# Side-chain replacements in a minibinder against an ESAT-6-like protein

The target is the ESAT-6-like protein of Actinomyces graevenitzii.

Target sequence: MIISANIDELESNSARASRLCGSIRADAQALDSALKALQSSWKGQAATQAAACEHEWAQAQNQVNTCLEHISLALGNAATTYSSTEAQVRSQFVMR

Starting minibinder: MNEKIKILKKKKKVLDILSQMDVAIEAVNYLSKALDKLEKLLEEFKKEGFISEKELKEIKSIIKKQKKKIKKLKKRLKKIEKELKKLAKQ

Predicted starting complex, target first:
């Protein structure tokens, strides 16, 4: 079992997670547009309740995006560091 | 010696990612809960006449697609977490 192959698989799964998150964000934009098309008839407390729910939804979506971005960058950095370390060790043996 | 330092740096990166995985999974759970709240509110709006059954059905179709993708996202994050835990033990 090769550690670099495991990290590549993790990066692939992270990329798929990020694409899913992007697709979820697109659906959230479609949902927001559909709700706004209806909101001209909403008054008072109904409008306030809808806005609060949409805000909570948007904050949750942003938090997921931020977490996934951090995880994706960290996995990419780990993969790059591991690959550079392997190449560097091999190069040192050859030069010596 | 140089290789031991690089191995320790790699292990620290895996452990840091594992810490962030817990936060990410909780964020996905919160996202799912926030979507459920919105769906319940929209159902109440239909009962009160603010939206029609047709309008509710169209919005719920969007919500259903999101729920499926959120479920898949959570599953992938747990798979990533499981593999990271294996790496941290090596």

Nothing here is measured experimentally; the structures and binding effects are all computational predictions.

## L41D

The first candidate, L41D, is predicted to bind far worse than the starting design. The leucine sits in the binder's first helix and rests against target Q49, A50 and C53. With aspartate there, no reliable bound arrangement emerges. The likely problem is that a short, charged side chain must shed water to meet a largely nonpolar patch that offers no countercharge. The starting design remains the incumbent.

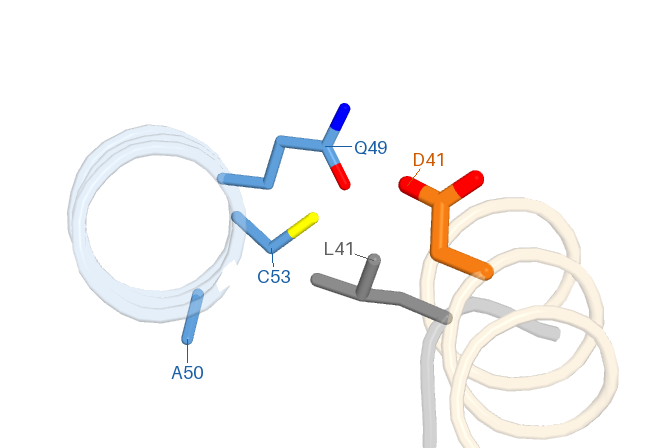
Binder L41D beside target Q49, A50 and C53, with the old side chain in gray, the new one in orange and target residues in blue. Each close-up shows one of several predicted models, with close polar atoms joined by dashes; the description keeps to bonds found in a majority of the models.

## L42E+E55D

Together, L42E+E55D are expected to hurt badly. In the incumbent, binder L42 in the first helix meets target L35, while binder E55 in the second lies against target L38. The candidate cannot be placed on the target with confidence, so its new contacts are unknown. A carboxylate facing a leucine is a plausible culprit, but shortening the side chain at 55 could also cost packing. Neither replacement is kept.

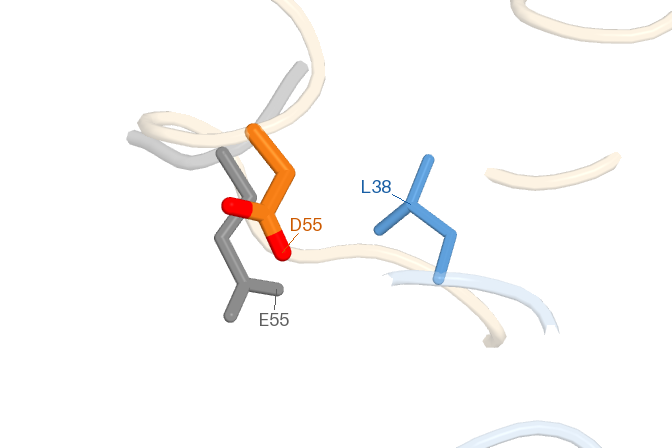
Binder E55D next to target L38.

## F50W

F50W is predicted to be harmless, though no improvement. This position lies in the loop between the binder's helices, and tryptophan contacts target A46 just as phenylalanine does. Farther away, binder Y30 loses its packing against target E56. The larger ring finds no additional partner, which may be why it brings no benefit, and the incumbent stands.

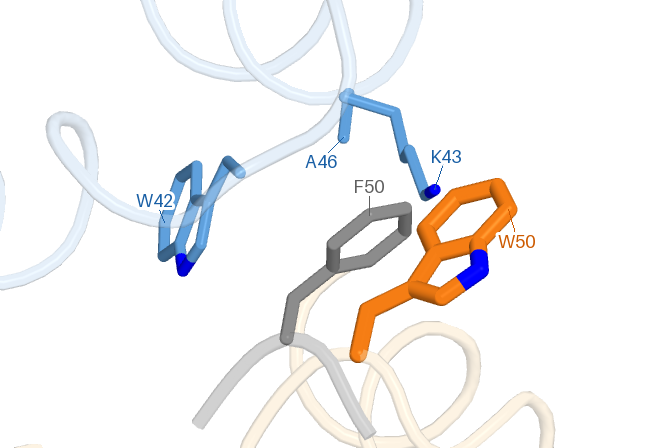
Binder F50W with target W42, K43 and A46.

## L35V

The L35V candidate is predicted to bind better. Leucine at this first-helix position presses against target W57, whereas the shorter valine only grazes the ring. A diminished contact does not by itself explain a gain. One possibility is that leucine crowds the bulky tryptophan and valine lets the surrounding helices settle more comfortably. This candidate becomes the incumbent.

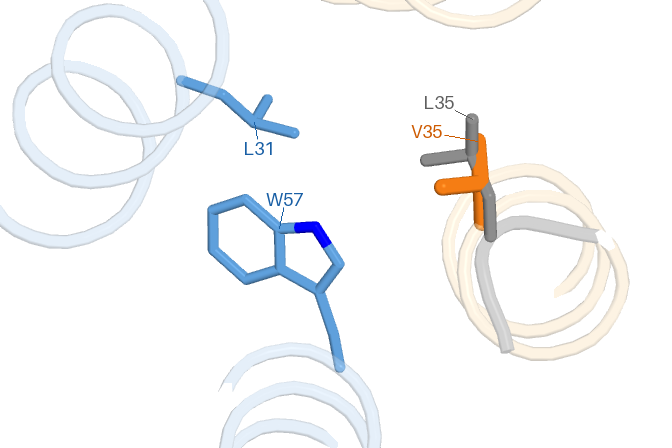
Binder L35V near target L31 and W57.

## F50L+R76E

F50L+R76E is expected to help. In the binder's second helix, R76 hydrogen-bonds to target N13 and lies along N13, R16 and A17, which puts its positive charge close to that of target R16. Glutamate instead forms a salt bridge with that arginine and touches target L20. In the loop, binder F50 rests on target W42 and A46, while leucine only brushes these and S41.

Contacts shift elsewhere too: binder L38 reaches target C53, and binder Q66 trades a hydrogen bond to the backbone of target I24 for one to W57. Turning repulsion into attraction is the most natural explanation for the gain, although neither replacement is tested alone. Both join L35V in the incumbent.

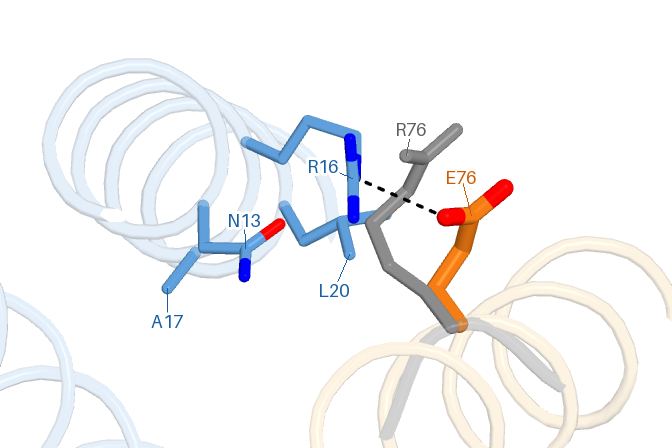
Binder R76E among target N13, R16, A17 and L20.

## L31M+Q66R

With L31M+Q66R, the design is predicted to bind far worse. Binder L31, in the first helix, fits against target A60, Q61 and V64; methionine leaves V64 and extends to I24 and W57. On the second helix, binder Q66 hydrogen-bonds to target W57 and Q61. Arginine gives up those bonds, stretches along target D27, A28, L31 and W57, and forms a salt bridge with E54.

The new contacts look attractive locally, but binder K10, K13 and I17 lose their packing against target Y82, T81 and L75, respectively. Longer side chains in the middle of the interface may disturb the fit farther along it. The pair is dropped.

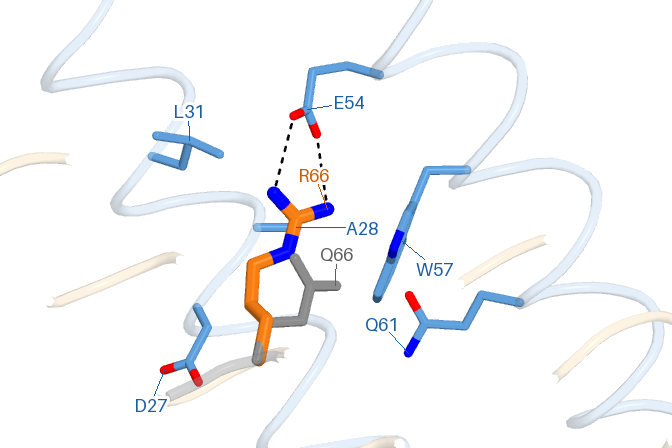
Binder Q66R with target D27, A28, L31, E54, W57 and Q61.

## K10R

K10R is expected to make no real difference. Lysine, early in the binder's first helix, leans on target Y82. Arginine preserves that contact, adds target T81 and hydrogen-bonds to T85. The charge is unchanged, and a hydrogen bond near the end of the interface probably gains little over one to water. The incumbent keeps its lysine.

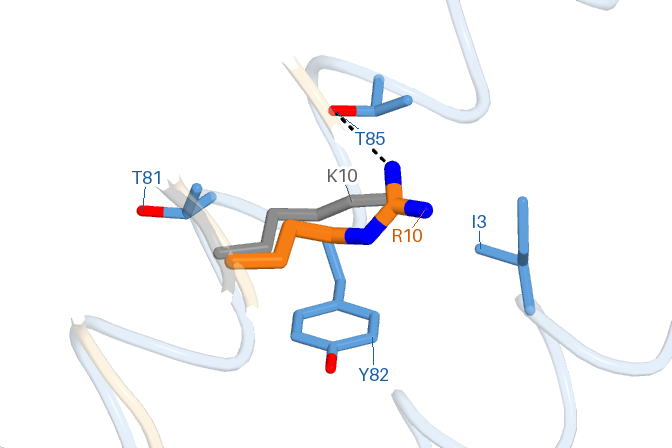
Binder K10R beside target T81, Y82 and T85.

## L38S

L38S is predicted to be harmful. From the first helix, binder L38 spans target L31, L35 and C53, linking both long helices of the target. Serine makes only glancing contact with target C53 and W57. Nearby, binder L42 parts from target W42 and binder F45 from target A50. A small polar side chain probably leaves a hydrophobic space unfilled, and gains elsewhere, including a backbone hydrogen bond from binder L50 to target W42, do not appear to compensate. Leucine stays.

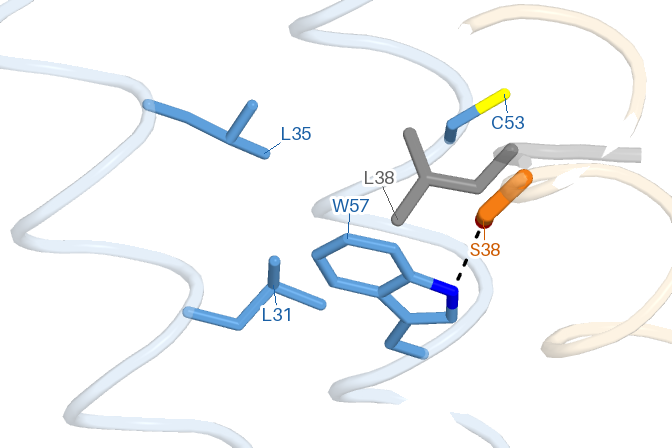
Binder L38S facing target L31, L35, C53 and W57.

## Q20M+A27K

The Q20M+A27K candidate is predicted to bind about as well as the incumbent. Both positions are in the binder's first helix. Methionine settles against target H70, I71 and A74, which glutamine only skims. Lysine at 27 retains alanine's contact with target Q63 but loses V64. A gain at one site might offset a loss at the other, or both might matter little. Neither is carried forward.

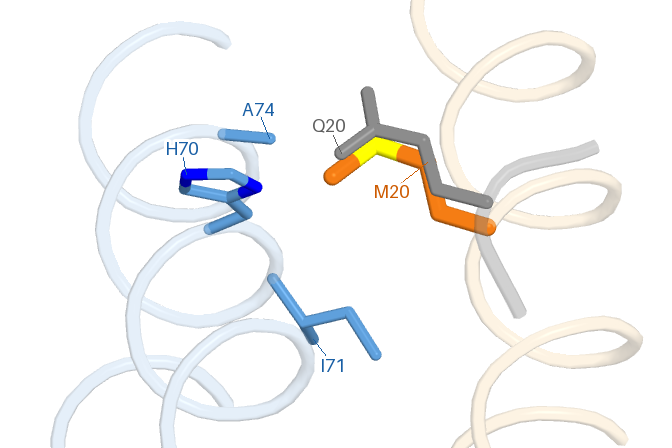
Binder Q20M alongside target H70, I71 and A74.

## M1W+L42F

M1W+L42F is expected to hurt. The binder's first residue has no persistent contact with the target as either methionine or tryptophan. At binder position 42, phenylalanine meets the same target residues as leucine, L35 and W42, but other contacts suffer. Binder L38 separates from target L35, binder I63 separates from target L31, and binder Q66 exchanges its hydrogen bond to target Q61 for one to the backbone of I24. The rigid ring may act as a wedge, though an effect of M1W cannot be excluded. The incumbent is unchanged.

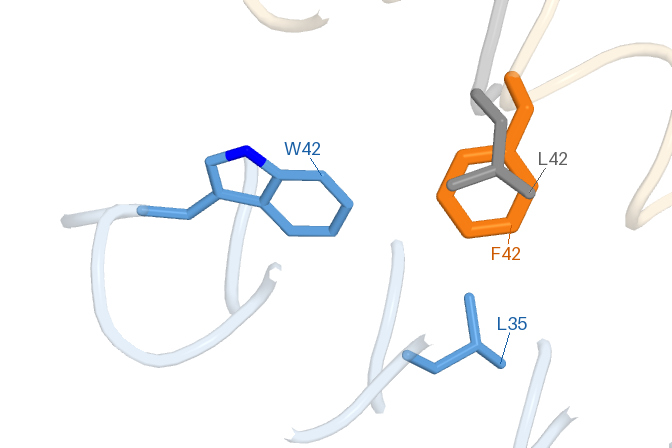
Binder L42F with target L35 and W42.

## K10L+I70V

Predicted binding stays about level with K10L+I70V. Leucine at binder position 10 keeps lysine's contact with target Y82 and adds I7 and A78, a reasonable match for a nonpolar side chain. In the second helix, valine at 70 sits against target I24, which isoleucine scarcely reaches. Meanwhile binder L38 loses target C53 and binder L42 loses target W42. Packing seems to be redistributed without being improved, and the pair is left behind.

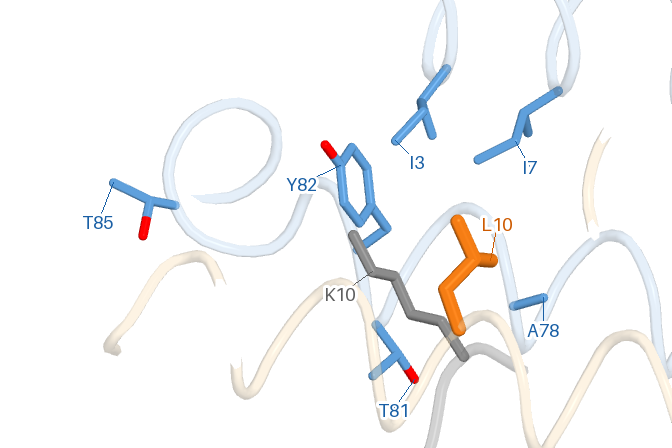
Binder K10L near target I7, A78, T81 and Y82.

## E83L

E83L is predicted to be neutral. Late in the binder's second helix, glutamate lies against the similarly charged target E9 while hydrogen-bonding to target N13. Leucine contacts target E9 and L10, removing the repulsion along with the hydrogen bond. Those effects may roughly cancel, and the contact shifts elsewhere are also mixed. The incumbent retains E83.

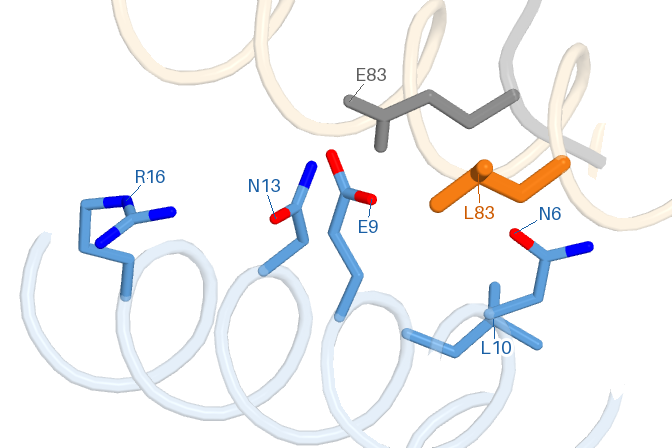
Binder E83L among target N6, E9, L10, N13 and R16.

## A34S+E48G

A34S+E48G is expected neither to help nor to hurt. Binder A34, in the first helix, touches target W57; serine is small enough to preserve that contact and also meets target E56. Binder position 48, at the end of the same helix, has no lasting target contact before or after. The interface is thus little altered, and the candidate is not adopted.

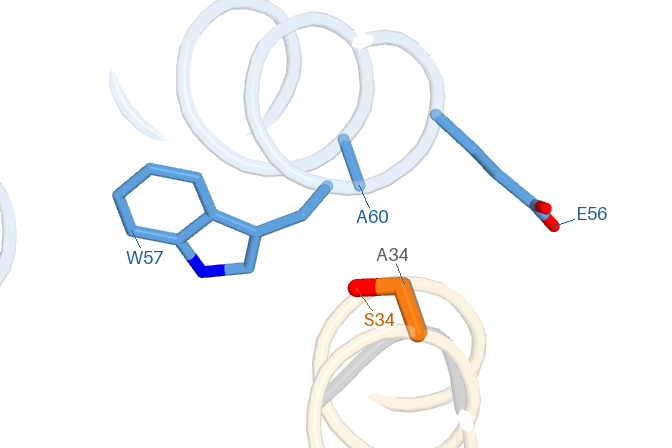
Binder A34S beside target E56, W57 and A60.

## E55P+L84F

The design carrying E55P+L84F is predicted to bind worse. These replacements lie at opposite ends of the binder's second helix. Proline keeps glutamate's contact with target L38, and phenylalanine keeps leucine's contact with target L75 while adding L10, so the immediate contacts do not explain the decline. Elsewhere, binder K13, I17 and L38 lose their packing against target T81, L75 and C53. The larger ring may displace the neighboring helix, or proline may alter the start of its own. Both are discarded.

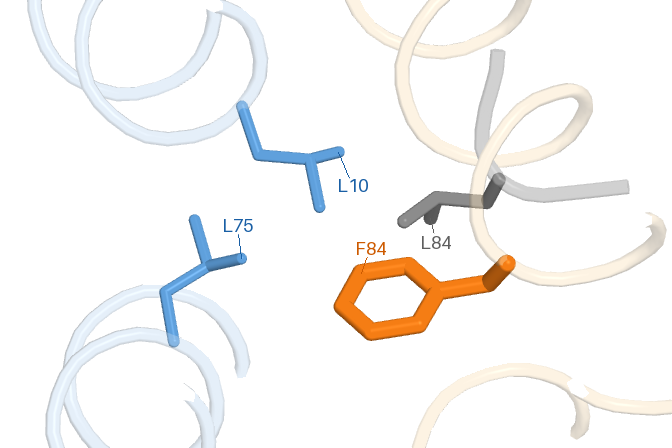
Binder L84F with target L10 and L75.

## I62L+I80M

I62L+I80M is predicted to be helpful. Both sites are in the binder's second helix. Leucine at 62 covers target A30 and L31, as isoleucine does. At 80, isoleucine touches only target N13, whereas the longer, flexible methionine lies along N13, R16 and A17. The binder's loop also engages further: L50 gains a backbone hydrogen bond to target W42 and I51 reaches target L38, although binder L42 and L73 lose contact with target W42 and I24.

Methionine's reach may account for the gain, but both replacements also exchange a beta-branched residue for one more at ease in a helix, so the credit cannot be assigned. Both enter the incumbent.

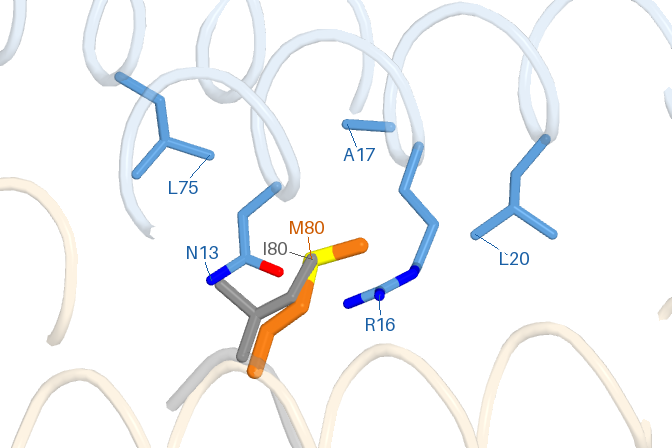
Binder I80M with target N13, R16, A17, L20 and L75.

## A27L+K37D

A27L+K37D is predicted to be harmless, without any advantage. In the first helix, binder K37 forms a salt bridge with target E56, and aspartate puts a negative charge there instead. Leucine at binder position 27 keeps target Q63 and swaps V64 for C67, which binder A24 no longer touches. The charge reversal looks unfavorable, so either this pairing is well screened by water or the leucine makes up for it. The incumbent stays.

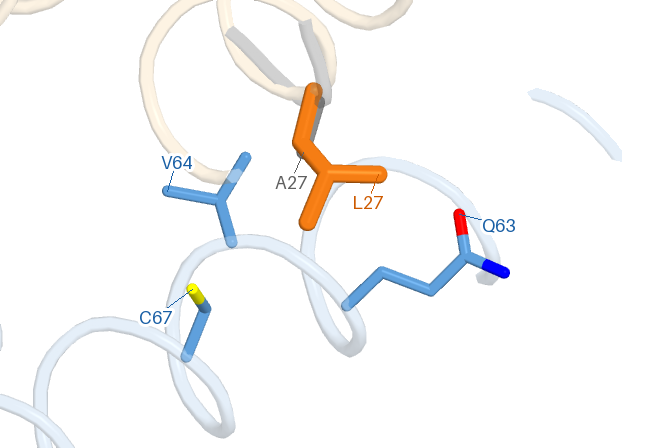
Binder A27L next to target Q63, V64 and C67.

## I59S+I63D

I59S+I63D is expected to hurt severely. These isoleucines sit a turn apart on the binder's second helix, with I59 against target A34, L35 and L38, and I63 against target L31. Serine hardly reaches target L31 and L38, and aspartate only grazes L31. The binder's loop also loses its backbone hydrogen bond to target W42 and its contact with target L38. Stripping nonpolar cover from these leucines while placing a charge beside them probably loosens this whole end of the interface. The candidate is rejected.

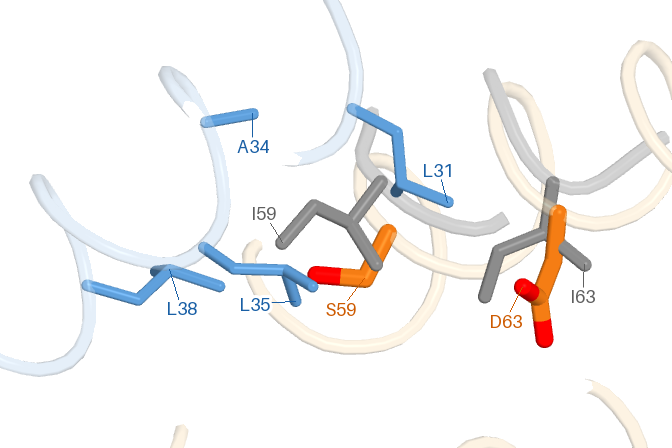
Binder I59S+I63D facing target L31, A34, L35 and L38.

## L35V+F50L+I62L+R76E+I80M

The best design overall carries L35V+F50L+I62L+R76E+I80M. It is predicted to bind far better than the starting design, and its interface is modelled with confidence.

Final sequence: MNEKIKILKKKKKVLDILSQMDVAIEAVNYLSKAVDKLEKLLEEFKKEGLISEKELKEIKSLIKKQKKKIKKLKKELKKMEKELKKLAKQ

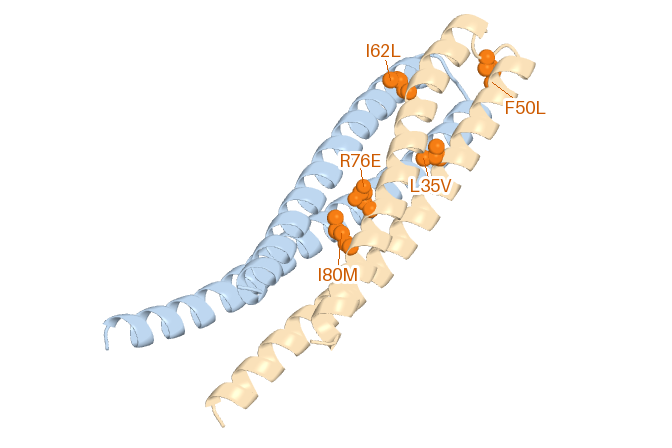
The whole final complex, with the target in pale blue, the binder in pale orange and side chains that differ from the start as orange spheres.

## What this target wants from a binder

The predictions favor aliphatic side chains over the patch formed by target L31, L35, L38, A50 and C53. Binder L38, L41, L42, I59 and I63 supply them, and every candidate that puts a polar or charged residue among these positions is predicted to bind worse, though only 38 and 41 are tested alone.

Size needs to suit the site. Valine is favored over leucine at binder position 35, beside target W57. Leucine at 62 is favored together with methionine at 80, which follows target N13, R16 and A17. In the center, the predictions prefer binder L31 and the hydrogen-bonding Q66 to the longer methionine and arginine. Phenylalanine at binder 42 or 84 deserves caution, since each appears in a pair expected to hurt.

Glutamate at binder 76, opposite target R16, is favored in combination with leucine at 50, while candidates that change the charge at binder 10, 37 or 83 come out about level. Extra contacts at binder 10 and 20 likewise bring no evident gain. Above all, the predictions favor keeping the hydrophobic patch covered and avoiding replacements that add local contacts at the expense of packing elsewhere along the helices.